# Mutating an antibody against a deaminase domain protein

The target is cytidine and deoxycytidylate deaminase domain containing protein.

Target sequence (residues written without a prefix): MCQQHISAFVYDKRGRLLSSGQNSYIKTHPLQARIAAEVGEPHKVFLHAEVAALVKCDWDKAHRILVTRYNKQGKPLLAKPCKVCHQIIGMTNIKIVEHT

Starting antibody Fv (H: heavy, L: light, each numbered sequentially): VH: EVQLVQSGAEVKKPGASVKVSCKASGYTFTDDVIHWVRQAPGQGLEWMGRIDPDDGETNYAQKFQGRVTMTRDTSISTAYMELSRLRSDDTAVYYCARSPLDYWGQGTLVTVSS VL: QSVLTQPPSVSEAPRQRVTISCSGSSSYMDFSVVHWYQQLPGKAPKLLIYYNYKRAAGVSDRFSGSKSGTSASLAISGLQSEDEADYYCAARHLGSPGFVFGGGTKLTVL

The two are predicted to dock like this:
């Protein structure tokens, strides 16, 4: 079974990278699990790239998030944030959400 | 060598206002949010608010909303916290700190005496 | 009532290990990262641990942090007399511009 590789990158207002994160099919996170239950998807407890990046950055500075997904040949695939990550991003001051 | 240097101690009467300054050096002042935290004698730390020196945007703790004003002057890399209508229970050491509270000023004692 | 609860004091002998806890409700802690500060008498707080477990620059590896469930912990090994201080946890909630501090813990090295 081929697992997807999703990355997220959080930038400040000046375009400086604050943090990055990758999804995991092994690790969970309490924030991920809590919001997943609230949006009616309680099975989505494994760490998403967006959450991995957000919990490591200075939330005073976070302005833009980029979510990327590529196949093994390096071609971009759709990586729109899911309901869980959309809600988590909405709790922040992030103004710009971009994805492949 | 990041430094935050605050103005000196102040003694005030109830009903007055105080304005504490915090001069930053050793980094680009507009890159990092400045938080203000106070500590009453023998007590813990209490967050008061923050200012983004880049655009002047502020957020205040609800307890201080309406009494606190945070400003900055980017030409001299200085943040200010002004607290009005002082009461005796505002006696505290007032700190400025850079986000995420990694560097702190030396503190400014404000004594409000009846 | 504090959002974050710390024991008011802990004590331990030199060269031993001590752990200081910081706990809160799940509705708060699940959305938060925790930082730890040392405050020596008469001094400003000094950052020890940020983002739950990252050690600040220049901080001895005797200090470590962790977070599990609704509790965060600061561990200090190889205790020295210079470690006598007040220790504060601070939480930054994802949806808040500010910090909430625990009540502080006085560490005595006997």
């Amino acid at each position: 079974m081929c697992q997807q590789h999703i990355s997220a990158f959080v930038y400040d207002k000046r375009g400086r990278l604050l943090s990055s994160g990758q999804n995991s099919y092994i690790k969970t996170h309490p924030l991920q699990a809590r919001i997943a239950a609230e949006v009616g998807e309680p099975h989505k407890v494994f760490l998403h790239a967006e959450v991995a990046a957000l919990v490591k950055c200075d939330w005073d500075k976070a302005h833009r998030i980029l979510v990327t997904r590529y196949n093994k040949q390096g071609k971009p695939l759709l990586a729109k944030p899911c309901k869980v990550c959309h809600q988590i991003i909405g709790m922040t001051n992030i103004k710009i959400v971009e994805h492949t | 060598e990041v430094q935050l240097v605050q103005s000196g101690a102040e003694v005030k009467k109830p009903g007055a206002s105080v304005k504490v300054s915090c001069k930053a050096s050793g980094y680009t002042f507009t890159d990092d949010v400045i938080h203000w935290v106070r500590q009453a004698p023998g007590q813990g730390l209490e967050w008061m608010g923050r200012i983004d020196p880049d655009d002047g945007e502020t957020n205040y703790a609800q307890k201080f909303q309406g009494r606190v004003t945070m400003t900055r002057d980017t030409s001299i890399s200085t943040a200010y916290m002004e607290l009005s209508r002082l009461r005796s229970d505002d006696t505290a050491v007032y700190y400025c700190a850079r986000s995420p509270l990694d560097y702190w000023g030396q503190g400014t004692l404000v004594t409000v005496s009846s | 009532q504090s959002v974050l609860t710390q024991p008011p004091s802990v004590s331990e002998a030199p060269r031993q290990r001590v752990t200081i806890s910081c706990s809160g409700s799940s509705s708060y802690m699940d959305f938060s990262v925790v930082h730890w500060y040392q405050q020596l008498p008469g001094k400003a707080p000094k950052l020890l641990i940020y983002y739950n477990y990252k050690r600040a620059a220049g901080v001895s590896d005797r200090f470590s942090g962790s977070k599990s469930g609704t509790s965060a912990s600061l561990a200090i090994s190889g205790l020295q007399s210079e470690d006598e201080a007040d220790y504060y946890c601070a939480a930054r909630h994802l949806g808040s511009p500010g910090f909430v501090f625990g009540g502080g813990t006085k560490l005595t090295v006997l």

All structures and effects described here are computed predictions for the binding interface, not measurements.

## Candidate 1: H:Val33 to His, L:Ser27 to Gln, L:Val33 to Tyr, L:Gly95 to Val

Predicted binding is greatly reduced, and the complex cannot be modelled reliably. In the starting design, H:Val33 in CDR-H1 rests against Asp60 and L:Val33 in CDR-L1 against Trp59, while L:Ser27 and L:Gly95 graze Arg34 and Met91. Every replacement is larger, so crowding is plausible. The starting design remains the current lead.

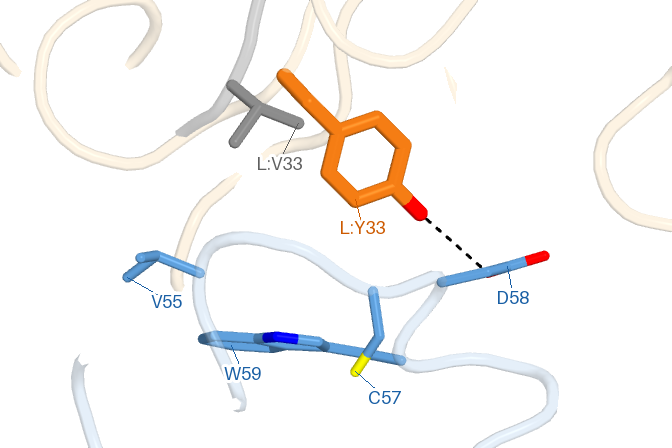
L:Val33 to Tyr near target Val55, Cys57, Asp58 and Trp59, with the old side chain gray, the new one orange and target residues blue. Throughout, dashed lines are the polar contacts of just the one model drawn; the description keeps to bonds found in a majority of the models.

## Candidate 2: H:Asp31 to Asn, L:Leu94 to Phe

This candidate is predicted to bind more weakly and is set aside. Neutral H:Asn31 still touches Arg14 but loses the aspartate's salt bridges to Arg14 and Arg16. In CDR-L3, L:Phe94 keeps the leucine's contacts with Leu31, Trp59, Met91 and Thr92 and adds Leu54 and Ile88. However, L:Phe31 loses Ile35 and Met91, and H:Thr30 loses its hydrogen bond to Arg14. These losses may outweigh the ring's extra reach.

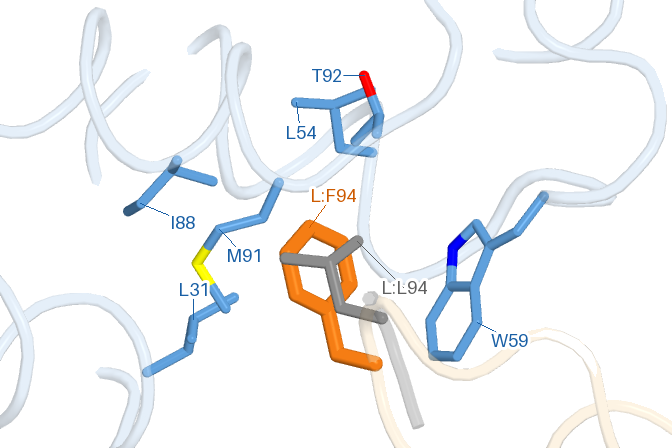
L:Leu94 to Phe among target Leu31, Leu54, Trp59, Ile88, Met91 and Thr92.

## Candidate 3: H:Ser99 to Ile, L:Ser27 to Asn, L:Asp30 to Ser

The combination is predicted to be severely damaging, with no dependable structure. In the current lead, H:Ser99 in CDR-H3 hydrogen bonds to Asp58 and Asp60, which an isoleucine side chain cannot do. L:Asp30 forms a salt bridge with Arg34 that serine cannot replace. Either loss could matter.

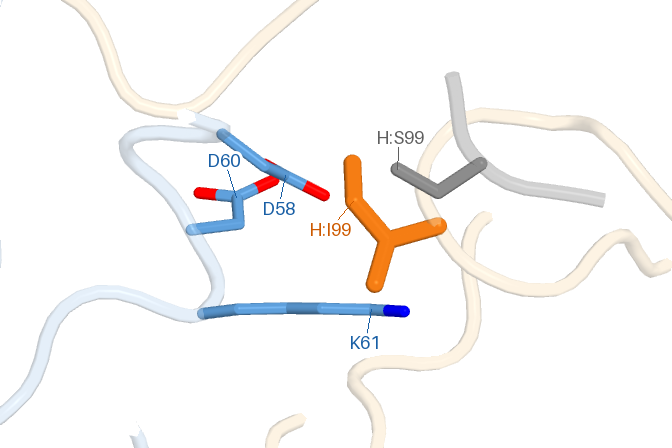
H:Ser99 to Ile beside target Asp58, Asp60 and Lys61.

## Candidate 4: H:Val33 to Ile, L:Ser26 to Thr, L:Ser27 to Asn

Predicted binding is reduced, so nothing is kept. H:Ile33 lies against Asp60 as valine does, L:Thr26 stays marginal to Arg34, and L:Asn27 gains a hydrogen bond to that arginine. In CDR-L2, L:Tyr51 loses contact with Lys56. These small differences do not clearly explain the decline.

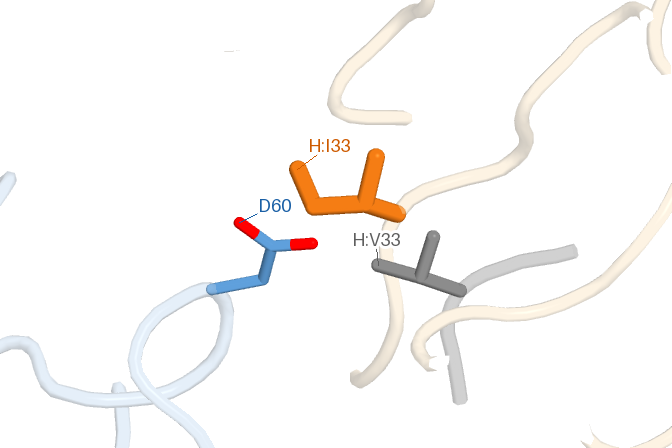
H:Val33 to Ile next to target Asp60.

## Candidate 5: H:Ser99 to Tyr, L:Phe31 to Glu, L:Gly95 to Trp

Far weaker binding is predicted, and the antibody's placement is uncertain. L:Phe31 in the current lead lies against Leu31, Arg34, Ile35 and Met91, a largely nonpolar helical surface that probably suits glutamate poorly. The other mutations put large rings where serine meets Asp58 and Asp60 and glycine skims Met91.

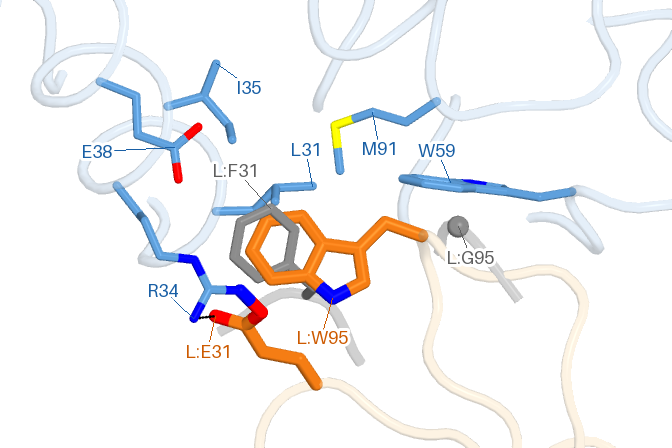
L:Phe31 to Glu and L:Gly95 to Trp near target Leu31, Arg34, Ile35, Glu38, Trp59 and Met91.

## Candidate 6: H:Asp32 to Tyr, H:Leu101 to Met, H:Asp102 to Ser

These mutations are predicted to be tolerated, leaving the current lead in place. H:Tyr32 only brushes Lys61, giving up the aspartate's salt bridge, but H:Asp52 and the H:Thr30 backbone now engage that lysine and may compensate. H:Ser99 loses its hydrogen bond to Asp60. Neither mutated CDR-H3 position contacts the target steadily, before or after.

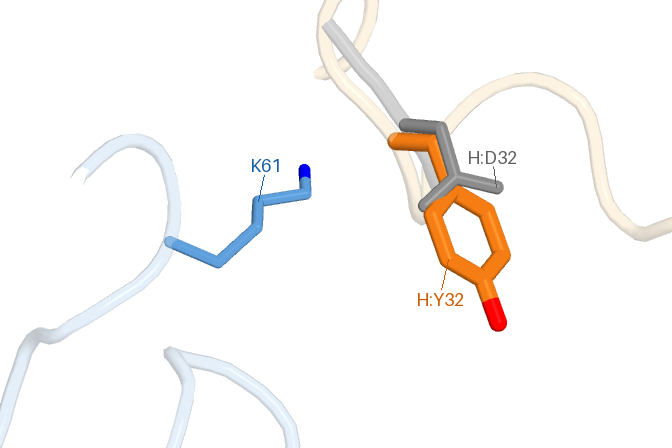
H:Asp32 to Tyr beside target Lys61.

## Candidate 7: H:Asp32 to Glu, H:Val33 to Phe, L:Val33 to Phe

Predicted binding is sharply reduced, and no reliable complex emerges. Glutamate preserves the charge facing Lys61 but lengthens its reach, while rings replace the compact valines against Asp60 and Trp59. As in candidate 1, both valines are enlarged together, so any crowding cannot be traced to one of them.

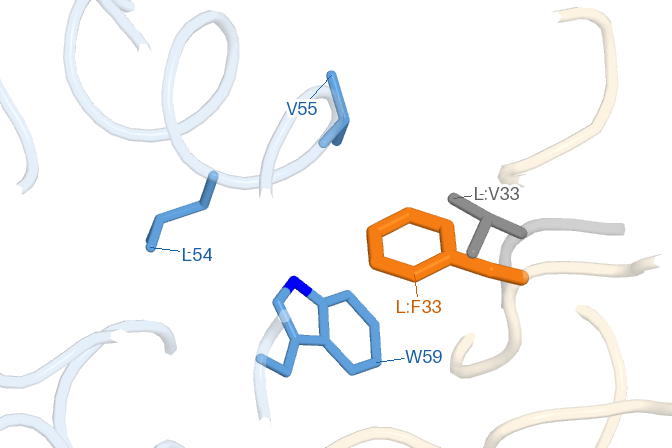
L:Val33 to Phe near target Leu54, Val55 and Trp59.

## Candidate 8: H:Asp31 to Val, H:Asp32 to Asn, L:Asp30 to Gly

This set is predicted to be damaging, and its binding mode is unresolved. The original aspartates pair with Arg14 and Arg16, with Lys61, and with Arg34, respectively. All the replacements are neutral, so a poorer match to the target's positive charges is a reasonable explanation.

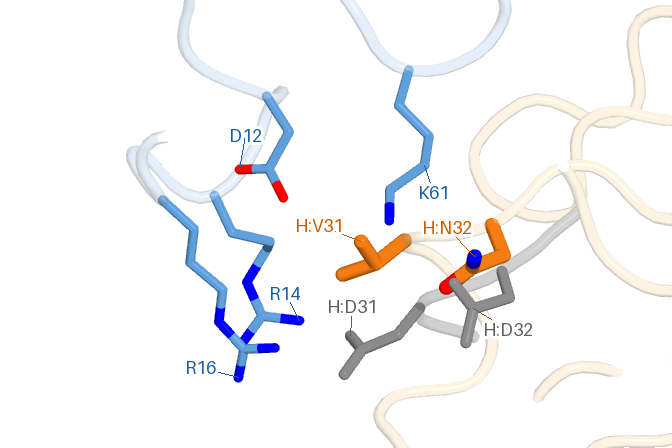
H:Asp31 to Val and H:Asp32 to Asn near target Asp12, Arg14, Arg16 and Lys61.

## Candidate 9: L:Ser27 to Gly, L:His93 to Asn

The pair is predicted to bind more weakly, with no trustworthy model of the complex. L:Ser27 only grazes Arg34, and L:His93 in CDR-L3 is at the fringe of Trp59 and Met91. Such light contacts do not account for the result.

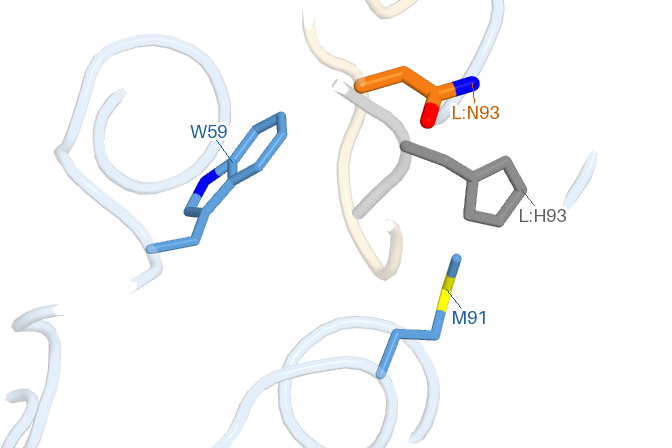
L:His93 to Asn near target Trp59 and Met91.

## Candidate 10: L:Val33 to Gln, L:His93 to Tyr

Predicted binding is improved, and this candidate becomes the current lead. L:Gln33 keeps the valine's contact with Trp59 and adds hydrogen bonds to the backbone of Val55 and Cys57, while L:Tyr51 releases its own bond to Cys57. L:Tyr93 merely brushes Trp59. The flexible amide, able to reach backbone groups that valine cannot bond with, is the likelier contributor, although it is not tested alone.

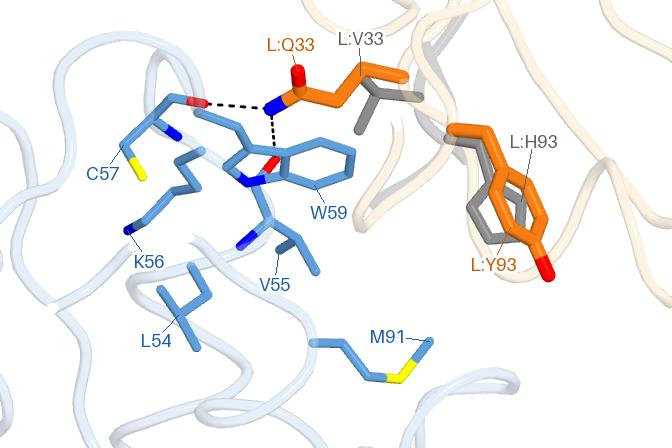
L:Val33 to Gln and L:His93 to Tyr near target Leu54, Val55, Lys56, Cys57, Trp59 and Met91.

## Candidate 11: H:Asp32 to Tyr, L:Phe31 to Leu, L:Arg92 to Ser

Weaker binding is predicted, so the current lead stands. L:Leu31 retains Leu31, Arg34 and Ile35 as partners but loses Met91. In CDR-L3, L:Ser92 gives up the arginine's salt bridge to Asp60 and most of its contact with Trp59. H:Tyr32 forfeits the salt bridge to Lys61, and H:Ser99 detaches from Asp60. A new bond from the H:Asp31 backbone to Lys61 apparently does not offset this loosening around the target loop.

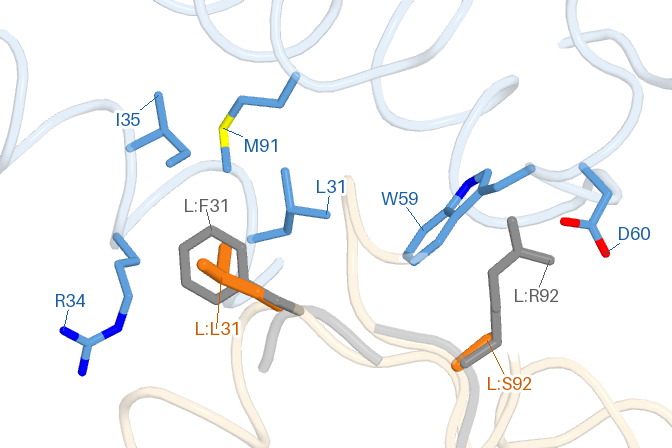
L:Phe31 to Leu and L:Arg92 to Ser near target Leu31, Arg34, Ile35, Trp59, Asp60 and Met91.

## Candidate 12: L:Phe31 to Leu, L:Arg92 to Ser, L:Leu94 to Ile

Together these mutations are predicted to be advantageous, and they all enter the current lead. L:Leu31 and L:Ser92 shed the same contacts as in candidate 11, but H:Asp32 is retained and H:Ser99 keeps its hydrogen bond to Asp60. L:Ile94 touches Leu31, Trp59 and Met91 and recovers Thr92, which leucine no longer reaches in candidate 10. Its branched shape may fit this patch better. Because candidates 11 and 12 differ at both H:32 and L:94, neither position earns sole credit.

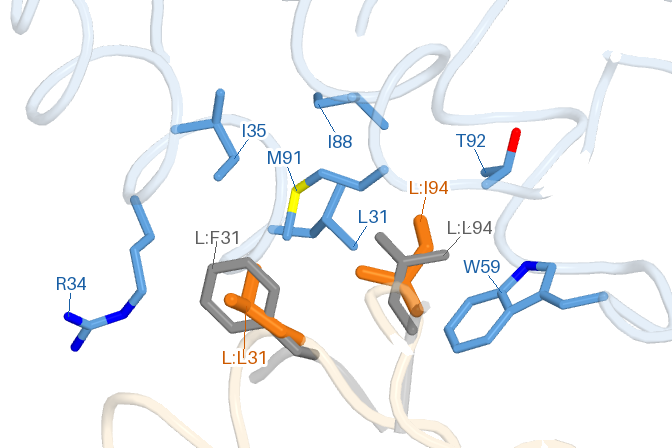
L:Phe31 to Leu and L:Leu94 to Ile among target Leu31, Arg34, Ile35, Trp59, Ile88, Met91 and Thr92.

## Candidate 13: H:Asp31 to Trp, L:Ser26 to Glu, L:Ile94 to Ala, L:Gly98 to Asp

This candidate is predicted to bind far more weakly and has no well-defined placement. Tryptophan cannot form the salt bridges of H:Asp31 to Arg14 and Arg16, and alanine removes most of the side chain covering the Trp59 patch. L:Ser26, now hydrogen bonded to Arg34, is also replaced, whereas L:Gly98 has no steady contact to lose. Losing both charge pairing and nonpolar packing may explain the drop.

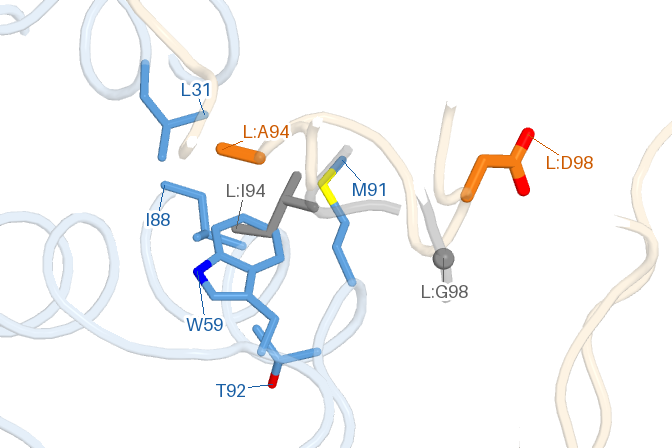
L:Ile94 to Ala and L:Gly98 to Asp near target Leu31, Trp59, Ile88, Met91 and Thr92.

## Candidate 14: L:Ser32 to Gly, L:Gly95 to Asp

Predicted binding is reduced, and the pair is dropped. L:Gly32 loses the serine's faint contact with Trp59, while L:Asp95 brings a charge to the edge of Gln87 and Met91. The antibody shifts, gaining hydrogen bonds to Lys13, Arg14 and Asn93 but breaking salt bridges from H:Asp31 to Arg16, H:Arg50 to Asp60 and H:Asp55 to Lys13. The exchange appears unfavorable.

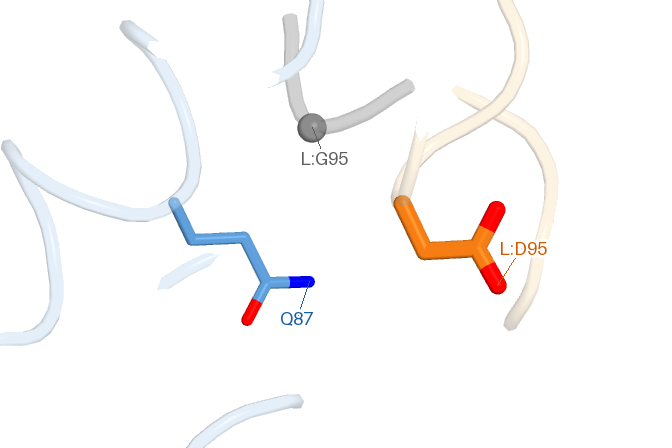
L:Gly95 to Asp near target Gln87, with the previous binder overlaid on the new pose.

## Candidate 15: H:Asp32 to Tyr, L:Ser27 to Arg, L:Asn52 to Asp, L:Phe99 to Tyr

Tighter binding is predicted, making this the current lead. L:Arg27 lies along Arg34 as serine does, but its long, positive side chain also forms a salt bridge with Glu38. H:Tyr32 gives up the salt bridge to Lys61, while the H:Thr30 and H:Asp31 backbones gain hydrogen bonds to Lys61 and Arg16. H:Asp31 also approaches the like-charged Asp12, a possible cost. L:Asp52 and L:Tyr99 make no steady contact. The Glu38 pairing plausibly helps, though its effect is not isolated.

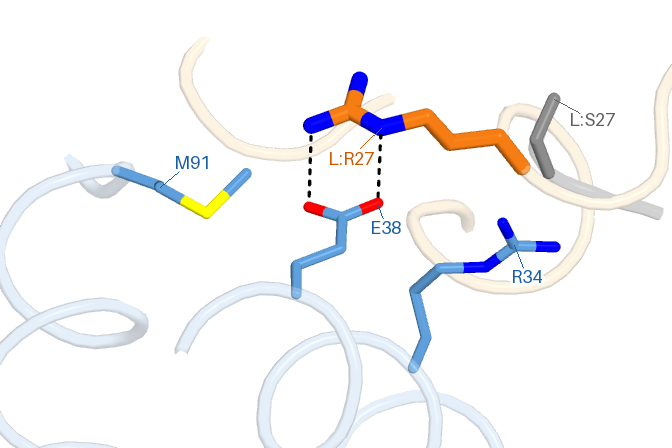
L:Ser27 to Arg near target Arg34, Glu38 and Met91.

## Candidate 16: H:Asp52 to Asn, L:Ser26 to Arg, L:Asp30 to Ser

The prediction is that these mutations are highly damaging, and the model of the complex is unreliable. In the current lead, H:Asp52 in CDR-H2 pairs with Lys61, while L:Ser26 and L:Asp30 hold Arg34. Neutralizing both acids rules out their salt bridges, and the added arginine may repel Arg34.

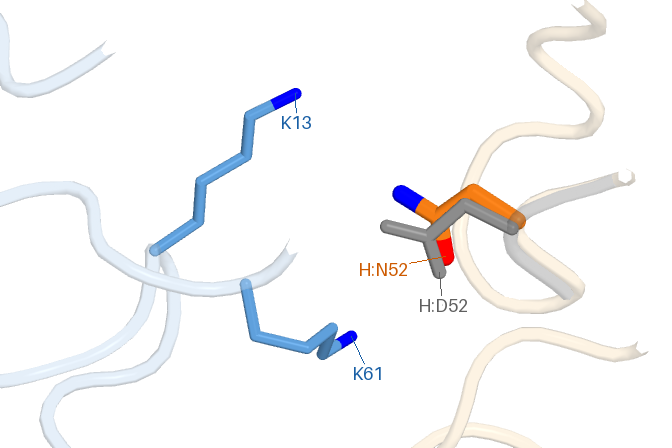
H:Asp52 to Asn near target Lys13 and Lys61, with the variant overlaid on the earlier design's pose.

## Candidate 17: H:Asp52 to Trp, L:Ser32 to Leu, L:Tyr51 to Leu

Predicted binding is strongly reduced, with no convincing docked structure. H:Asp52 again loses the charge that complements Lys61. L:Tyr51 normally lies against Lys56 and Cys57 and hydrogen bonds to the Asp58 backbone, but leucine has neither its ring nor its hydroxyl. L:Leu32 adds bulk near Trp59. Any of these could contribute.

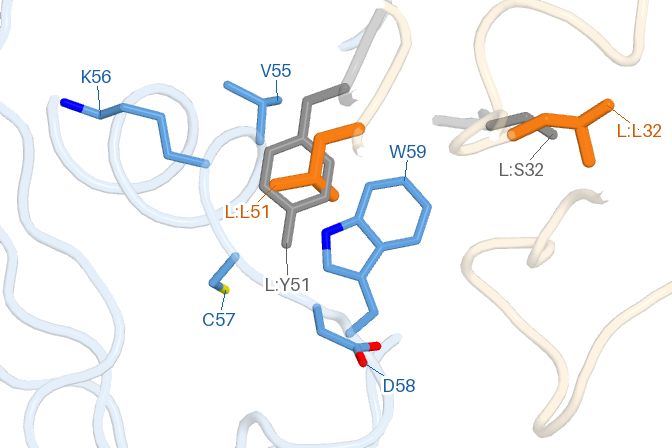
L:Tyr51 to Leu and L:Ser32 to Leu near target Val55, Lys56, Cys57, Asp58 and Trp59.

## What the target wants from a binder

The best design is candidate 15, which also carries the mutations of candidates 10 and 12. It is predicted to bind far more tightly than the starting antibody, through a confidently modelled interface.

Final sequence: VH: EVQLVQSGAEVKKPGASVKVSCKASGYTFTDYVIHWVRQAPGQGLEWMGRIDPDDGETNYAQKFQGRVTMTRDTSISTAYMELSRLRSDDTAVYYCARSPLDYWGQGTLVTVSS VL: QSVLTQPPSVSEAPRQRVTISCSGSSRYMDLSQVHWYQQLPGKAPKLLIYYDYKRAAGVSDRFSGSKSGTSASLAISGLQSEDEADYYCAASYIGSPGYVFGGGTKLTVL

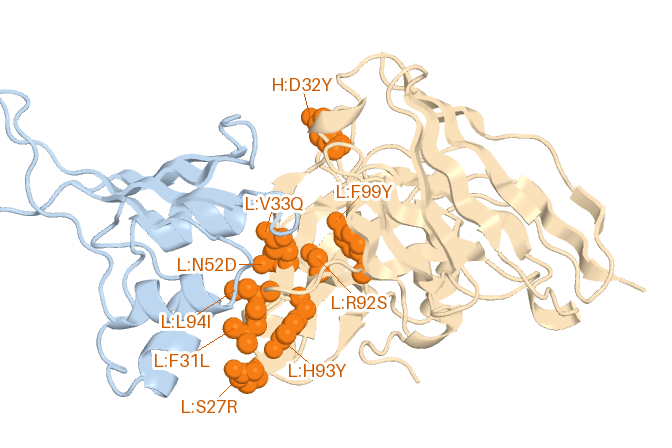
The final complex, with the target pale blue, the binder pale orange and side chains that differ from the start as orange spheres.

The predictions favor a heavy chain that complements the target's charged loops: aspartates at H:31, H:52, H:54 and H:55 for Arg16, Lys61, Arg14 and Lys13, arginine at H:50 for Asp60, compact valine at H:33, and serine at H:99 for Asp58.

On the light chain, they favor medium-sized nonpolar residues, L:Leu31 and L:Ile94, over the surface formed by Ile35, Trp59, Met91 and Thr92. L:Gln33 and L:Tyr51 combine packing with hydrogen bonds to the backbone of Val55, Cys57 and Asp58. L:Ser26 and L:Asp30 hold Arg34, while L:Arg27 reaches Glu38.

Since mutations are always tested in groups, the cautions are inferences. The predictions argue against removing the acid at H:31, H:52 or L:30, placing rings at both position 33 sites, enlarging H:99 or L:95, and introducing charge beside the nonpolar patch. Not every salt bridge appears essential, as those of H:Asp32 and L:Arg92 disappear in candidates with improved predicted binding.